# Mutating a minibinder against HolC

The site on HolC, the chi subunit of DNA polymerase III from Alteromonadales, posed a problem of mixed chemistry. Aromatic rings and prolines lay among charged side chains and loop backbone. A binder had to cover nonpolar surface while leaving polar groups either a partner or access to water.

Target sequence: MSQVVFYVFTTEEKSSSVAISAHFAYACRIAAFFYAQNKKVFIYTDSKEDAFAVDEYLWQFDGDSFVPHNLLGEGPKFGTPVEISWQVPLHPRPILINLSQKTPDFAINFQKIIDFVPFPEPQKIAARIRYSTYRKMGLTLSTQTVESNSTVESTNKTED

Starting minibinder, 94 residues: QKYFPGFDVEFKDNILTIKDKETGLLIIIRVISQNEIEVEFEGLPNVKVHVAQYKDGDDTVFDIRVIDPDGKKIMIVVVIDAKLKVDFYVKSKN

Co-folded model of the target and the binder:
Amino acid sequence: MSQVVFYVFTTEEKSSSVAISAHFAYACRIAAFFYAQNKKVFIYTDSKEDAFAVDEYLWQFDGDSFVPHNLLGEGPKFGTPVEISWQVPLHPRPILINLSQKTPDFAINFQKIIDFVPFPEPQKIAARIRYSTYRKMGLTLSTQTVESNSTVESTNKTED
Amino acid sequence: QKYFPGFDVEFKDNILTIKDKETGLLIIIRVISQNEIEVEFEGLPNVKVHVAQYKDGDDTVFDIRVIDPDGKKIMIVVVIDAKLKVDFYVKSKN
């Protein structure tokens, strides 16, 4: 049974990045996590522009290293560990990261689906629709709150 | 016959040779076995490299991430099956 996890952003993340939204940046961290576990990832976006932004961020993500990634259609025959597209996947993969505002009908073909509830209200409404749609598809759903505070006078980053 | 913009790439006798046409960096990857490669660099000093190895089904994958002295990032993915058939991919970003 496919599992869906929604990462919920309960605070405004205006200072996380000018180039991409907070949940896009968090999605790239999740992709790196699954890469480290040898799990292939497909990142789905609404548009070509969003896919290019994710592709660009994955080059800059990790200081003196980076996550192997490709836009769909550019990689080796079965792709690199992280593929990104606004189009349907060409190959089976265990992990879907949904950065679109829609519920992909191919989501049922993945073992685990990562989705998001962004802070802005219109995106929260779209996420609620996706949650309901995944439930109607018979998928197992869960939520996890994101405690991100990268730009506030966060003594948590320096206290410990 | 794979084509990778900005690179001259040849695979012959279990040696993958990748020349960066912009910088003159030469990357030489010798396939020793399904689970072992050797990586050499010529033409530029102070090249940083990170190699990760993992299994993808019956295939072995090597992710080779190179940063040249000017900060140019080169991604090389090498896939080797049990019969030593090699597939590869090269991508870069400045």

All structures and binding changes came from a model's predictions of each interface, and none was measured. Each mutant was made from, and compared with, the best design so far, called the template.

## Y89S

Binder Y89, on strand 8, lay against target N70, E74, G75, P76 and T80 and hydrogen-bonded to the E74 backbone. The prediction for Y89S was reduced binding. The mutant could not be placed reliably, perhaps because serine was too small to cover that loop.

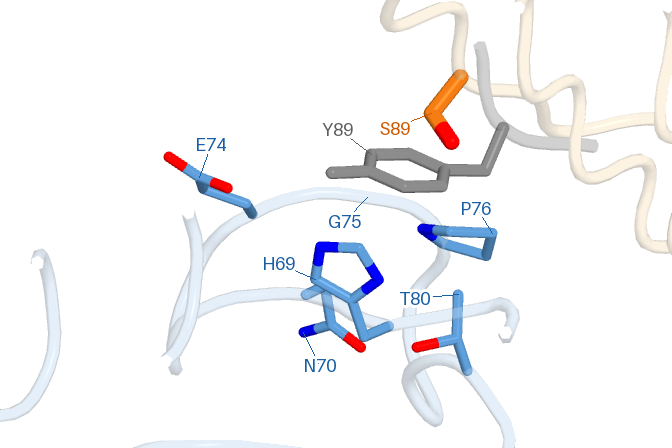
Y89S near target N70, E74, P76 and T80, with the old side chain gray, the new one orange and target residues blue. Dashes in these pictures mark polar contacts in a single prediction; the discussion ignores those that don't recur across predictions.

## Y54I and I67Y

Binder Y54, on strand 5, grazed target P81, while I67, on strand 6, rested on target D64. The mutant's affinity probably stayed level with the template's. I54 brushed target Y35 and N38, and Y67 met target F66, apparently an even exchange. Neither mutation was kept.

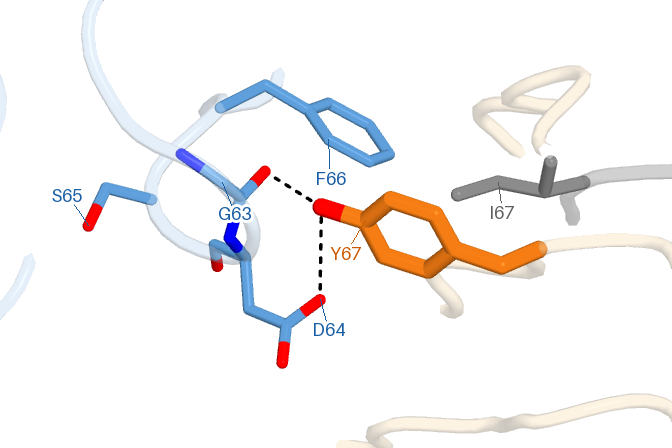
I67Y beside target D64 and F66.

## Y54L and D63L

Binder Y54 skimmed target P81, and D63, on strand 6, lay against target P68. With both changed to leucine, predicted binding was maintained. L63 covered target P68 and P81, and L54 made only light contacts. Any gain may have been offset as binder R65 and K73 lost contacts around target F66. The template stood.

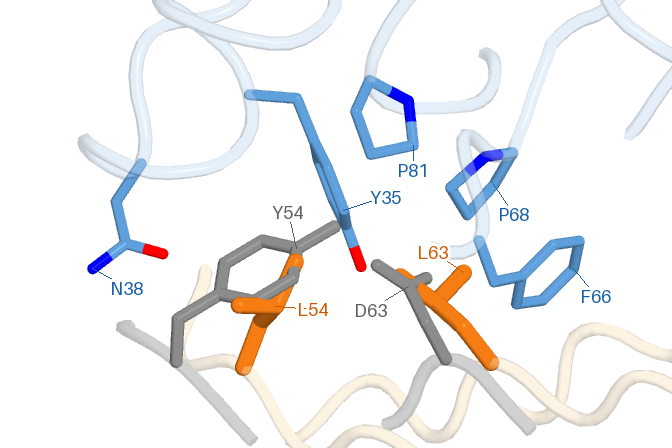
D63L and Y54L with target Y35, N38, P68 and P81.

## Y54D and M75G

Binder M75, on strand 7, nestled among target W59, F66, P68 and H69, whereas Y54 hardly reached target P81. The double change hurt modelled binding badly, and no dependable arrangement emerged. Removing methionine plausibly emptied a nonpolar patch, although the new charge at 54 could have contributed.

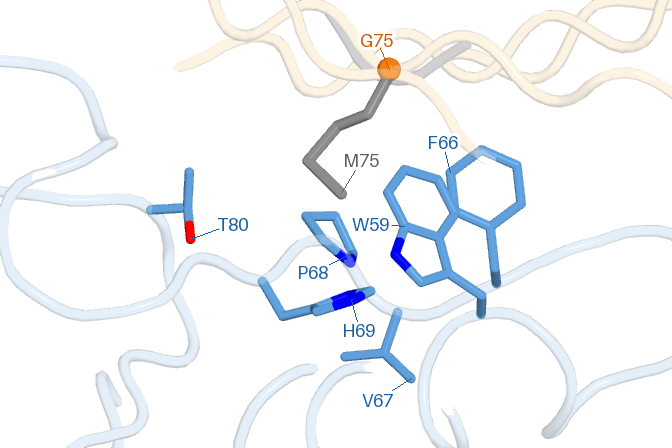
M75G, laid onto the earlier design's pose, among target W59, F66, P68 and H69.

## V66I and K73L

Binder V66, on strand 6, grazed target F66. K73, on strand 7, touched target W59 and F66 and hydrogen-bonded to the W59 backbone. The pair was predicted to be neutral and was set aside. L73 still touched target W59, but I66 had no stable partner. The binder shifted, and new packing by its H50 and A52 perhaps compensated for losses at M75 and R65.

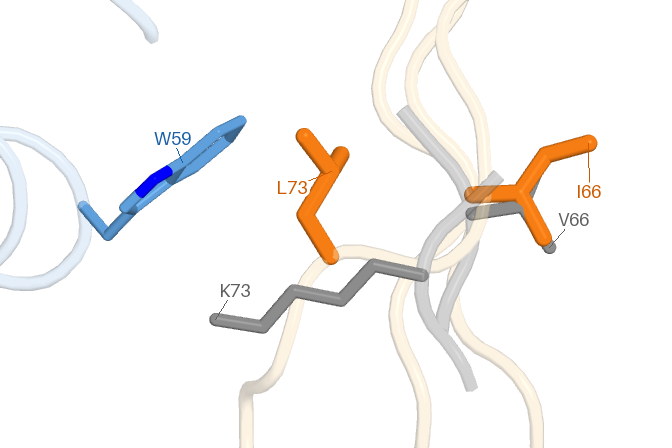
K73L and V66I with target W59, the old binder laid onto the new pose.

## R65N

Binder R65, on strand 6, lay against target F66 and P68 and hydrogen-bonded to target S65 and the F66 backbone. After R65N, the binder was expected to bind as before. Asparagine kept only the F66 interactions, suggesting that arginine's charge and reach were dispensable. The template retained R65.

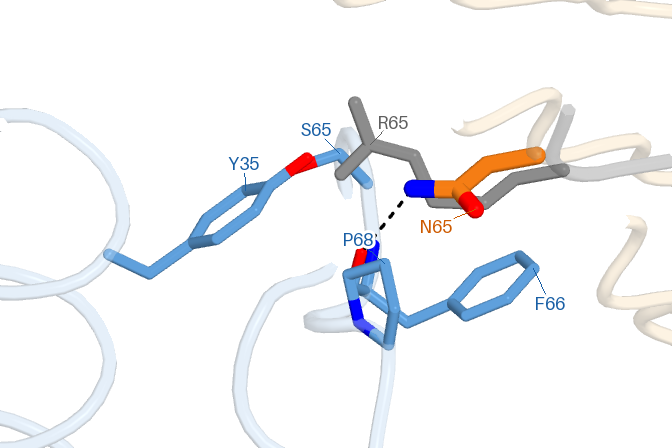
R65N near target S65, F66 and P68.

## R65F

The same arginine, contacting target S65, F66 and P68, next became phenylalanine. The prediction was enhanced binding, and R65F entered the template. The ring made no hydrogen bonds but settled against target W59, S65 and F66. A nonpolar group probably suited these aromatic neighbours because it cost less to remove from water than a charge.

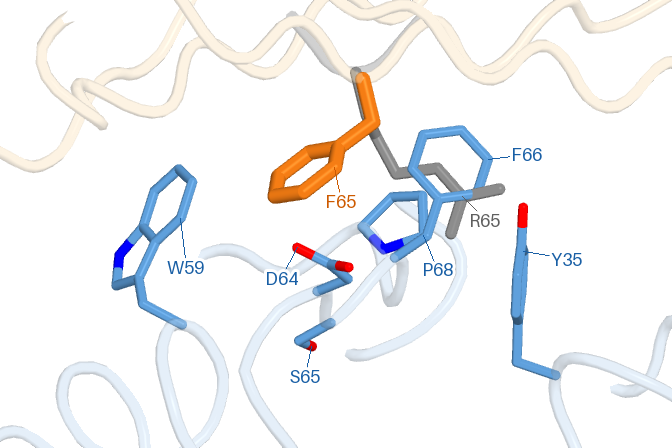
R65F with target W59, S65 and F66.

## D87N and K93Y

On binder strand 8, D87 touched target P76 and hydrogen-bonded to the target K77 backbone, while K93 lay on target W59 and formed a salt bridge with target E56. This mutant's predicted affinity sank far below the template's. No reliable complex was found. Losing the salt bridge was a plausible cause, but neither mutation was tested alone.

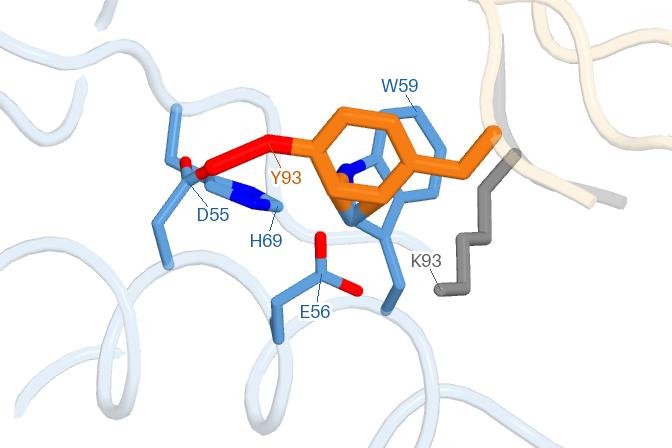
K93Y near target E56 and W59.

## Y89S on the R65F template

Binder Y89 still covered target N70, E74, G75, P76 and T80. With Y89S applied, computed binding was greatly reduced. Again the binder found no convincing position, strengthening the inference that this loop needed a broad side chain.

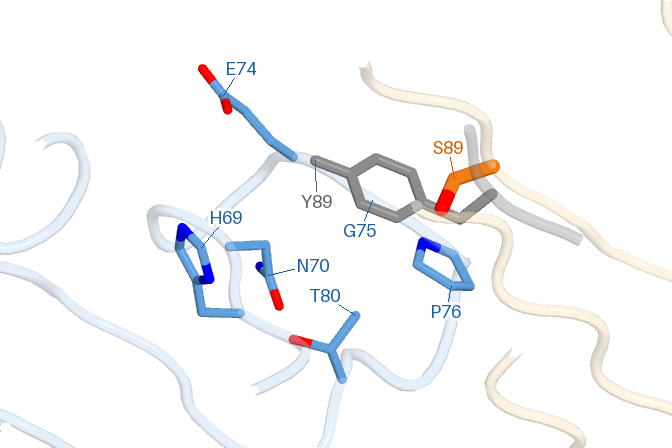
Y89S beside target N70, G75, P76 and T80.

## D56S and K91L

Binder D56, on strand 5, formed a salt bridge with target K40. K91, on strand 8, formed another with target D55 and touched target W59. The change hurt predicted binding. The binder moved, leaving S56 just brushing target K40 and L91 against target G75. Either broken ion pair, or the fit of leucine, could have been responsible.

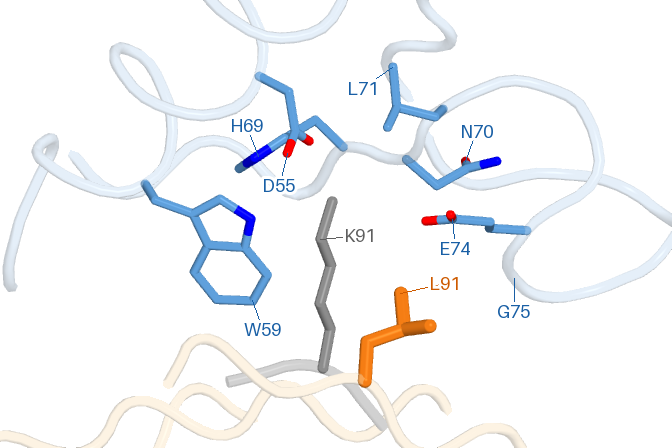
K91L near target D55, W59 and G75.

## H50I and F65L

Binder H50, on strand 5, grazed target F66, while F65 met target W59, S65 and F66. These mutations were predicted to be neutral and were not kept. I50 lightly touched target D64, S65 and F66, and L65 held only F66. Position 65 may therefore have needed nonpolar character more than a ring, unless I50 masked a loss.

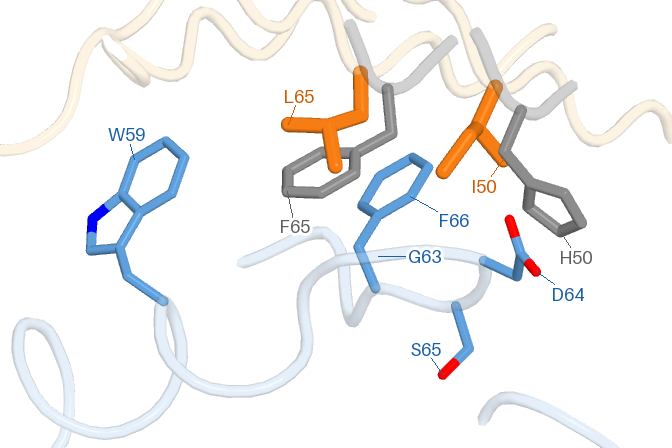
F65L and H50I with target W59, D64, S65 and F66.

## A52G and D56L

On binder strand 5, A52 skimmed target Y35 and D56 paired with target K40. After both mutations, the binder was expected to bind much more loosely. Its placement became uncertain. As with D56S, the lost salt bridge was a suspect, though glycine could also have loosened the strand.

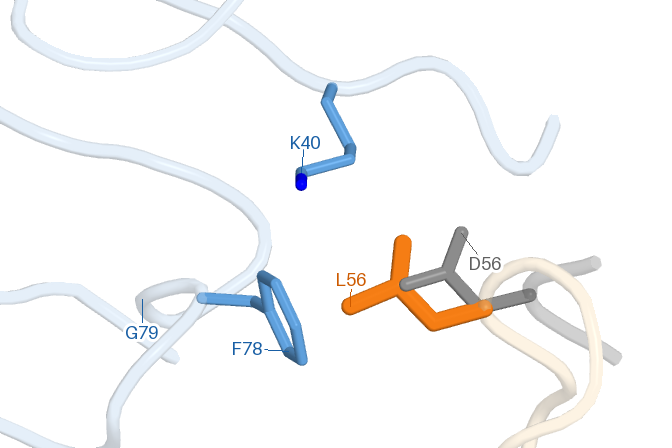
D56L near target K40 and F78.

## K73Q

Binder K73 rested on target W59 and hydrogen-bonded to the backbone of target W59 and G63. The prediction for K73Q was reduced binding. Glutamine kept the packing but neither bond, and binder K93 lost packing against target E56. The bonds may have mattered in this arrangement, since the earlier, tolerated K73L came with a shifted binder and new contacts.

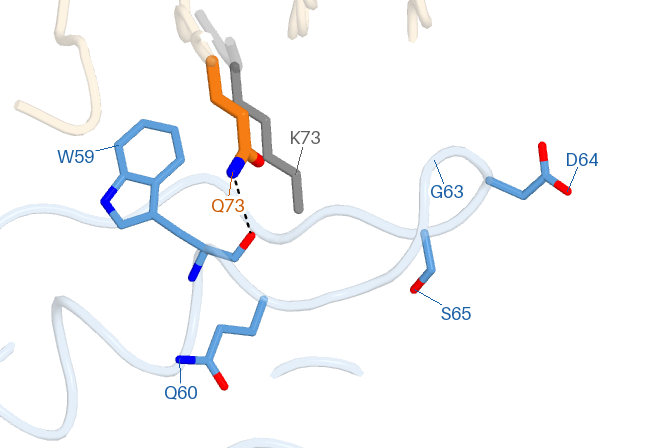
K73Q beside target W59 and G63.

## A82P and K91A

Binder A82 sat in a loop without a stable target contact, while K91 paired with target D55 and touched target W59. The mutant's predicted affinity rose above the template's, and both mutations were carried forward. A91 still touched target W59, P82 found no partner, and binder H50 gained a hydrogen bond to target D64 as K73 lost its bond to target G63. Proline may have stiffened the loop, or alanine may have eased crowding.

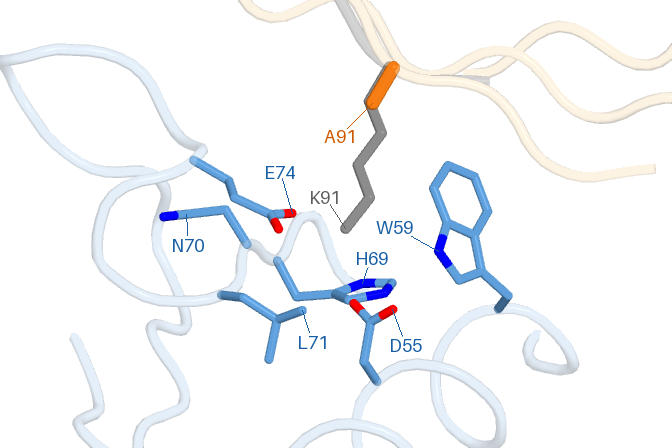
K91A near target D55, W59 and H69.

## V51Y and D63K

Binder V51, on strand 5, grazed target E159, while D63 hydrogen-bonded to target Y35 and touched target P68. With both mutations applied, modelled binding was sharply reduced, and no trustworthy complex formed. Leucine had been tolerated at 63, so the added positive charge or the bulk at 51 seemed likelier causes than the loss of aspartate.

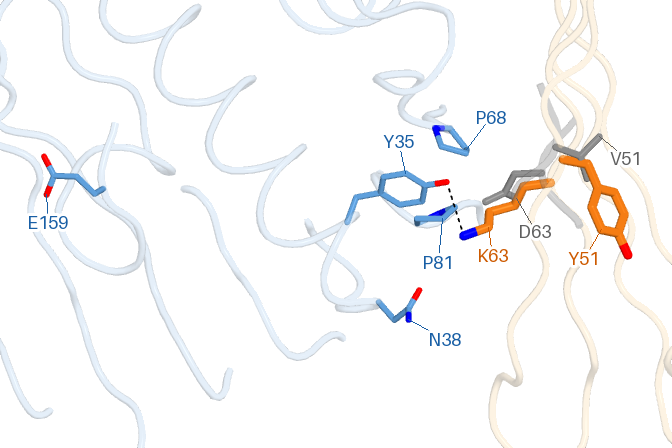
D63K and V51Y with target Y35, P68 and E159.

## A52K and Y89I

Binder A52 lightly touched target Y35 and K157, and Y89 spanned target N70, E74, G75, P76 and T80. The change hurt predicted binding severely. K52 hydrogen-bonded to target N38 and the Y35 backbone, but I89 reached only target P76. Together with both Y89S results, this pointed to lost ring coverage, without clearing K52.

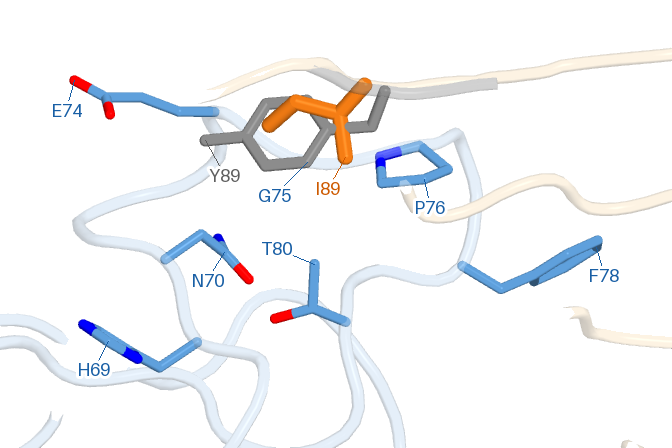
Y89I beside target N70, E74, P76 and T80.

## Y54K

Binder Y54 now lay against target Y35 and N38. Y54K was predicted to be detrimental to binding. Lysine kept both contacts and added a hydrogen bond to the target Y35 backbone, while binder H50 lost its bond to target D64. The local contacts did not explain the decline.

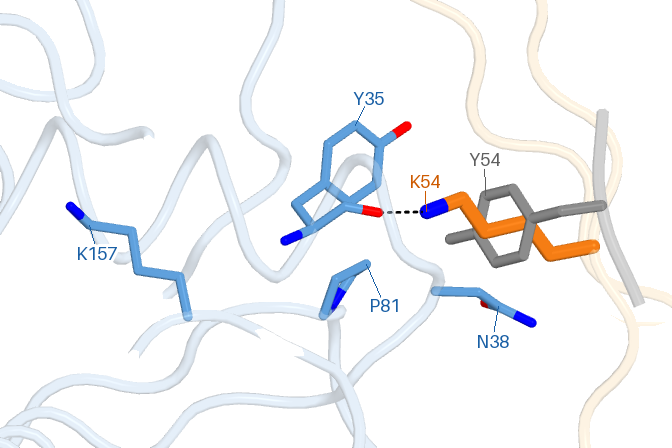
Y54K near target Y35 and N38.

## H50F and V61R

Binder H50 touched target G63 and hydrogen-bonded to target D64, whereas V61, on strand 6, had no lasting contact. After these mutations, the binder was expected to bind much more tightly, and both were kept. F50 lay over target G63 and D64, and R61 reached target P81 despite the like charge of target K40 nearby. New hydrogen bonds joined the binder K55 backbone to target N38 and binder Y89 to the target E74 backbone. Better seating of the strands was a possible reason, but neither mutation could be credited alone.

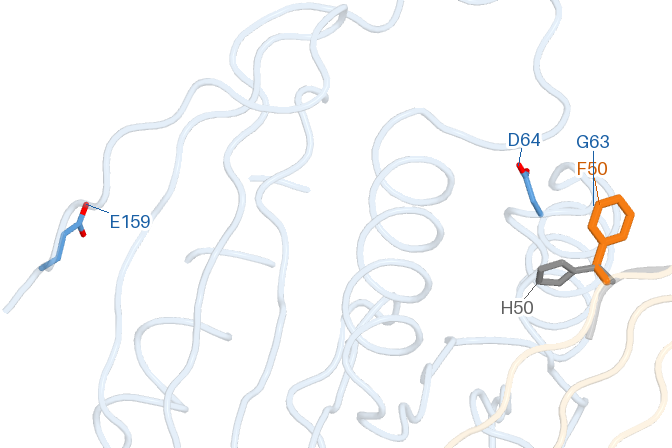
H50F beside target G63 and D64.

## The resulting design

The best design carried H50F, V61R, R65F, A82P and K91A. Its interface was modelled with confidence, and its predicted binding was far better than the starting design's.

Final sequence: QKYFPGFDVEFKDNILTIKDKETGLLIIIRVISQNEIEVEFEGLPNVKVFVAQYKDGDDTRFDIFVIDPDGKKIMIVVVIDPKLKVDFYVASKN

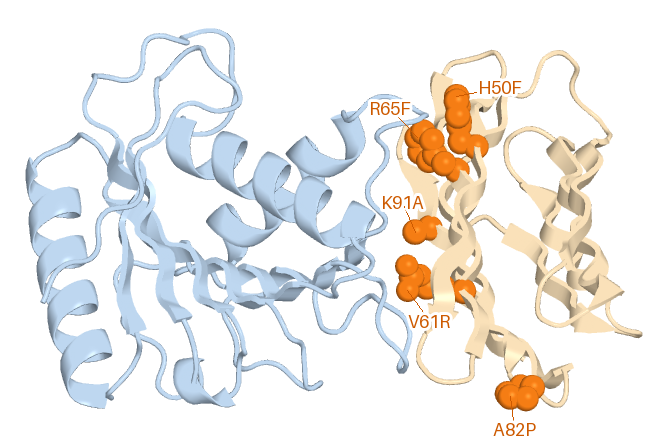
The whole final complex, with the target pale blue, the binder pale orange and side chains that differ from the start as orange spheres.

## What HolC wanted from a binder

The predictions favored nonpolar packing around target W59, F66 and P68, supplied by binder M75 and a hydrophobic residue such as phenylalanine at 65. They also favored tyrosine at binder 89, spread across the target loop around P76. Every mutant with serine or isoleucine there fared worse.

Around this core, the favored design kept binder D56 opposite target K40, K93 opposite target E56, and K73 within reach of the target W59 backbone. Support for the two salt bridges came only from double mutants, and a third, to target D55, proved dispensable. On the binder, a small A91 with a rigid P82, and an aromatic F50 with a long R61, were favored as pairs.

The predictions argued against lysine at binder 54 and glutamine at 73. Less directly, they discouraged glycine at binder strand positions 52 and 75, and lysine at 63. Extra hydrogen bonds did not by themselves ensure better predicted binding.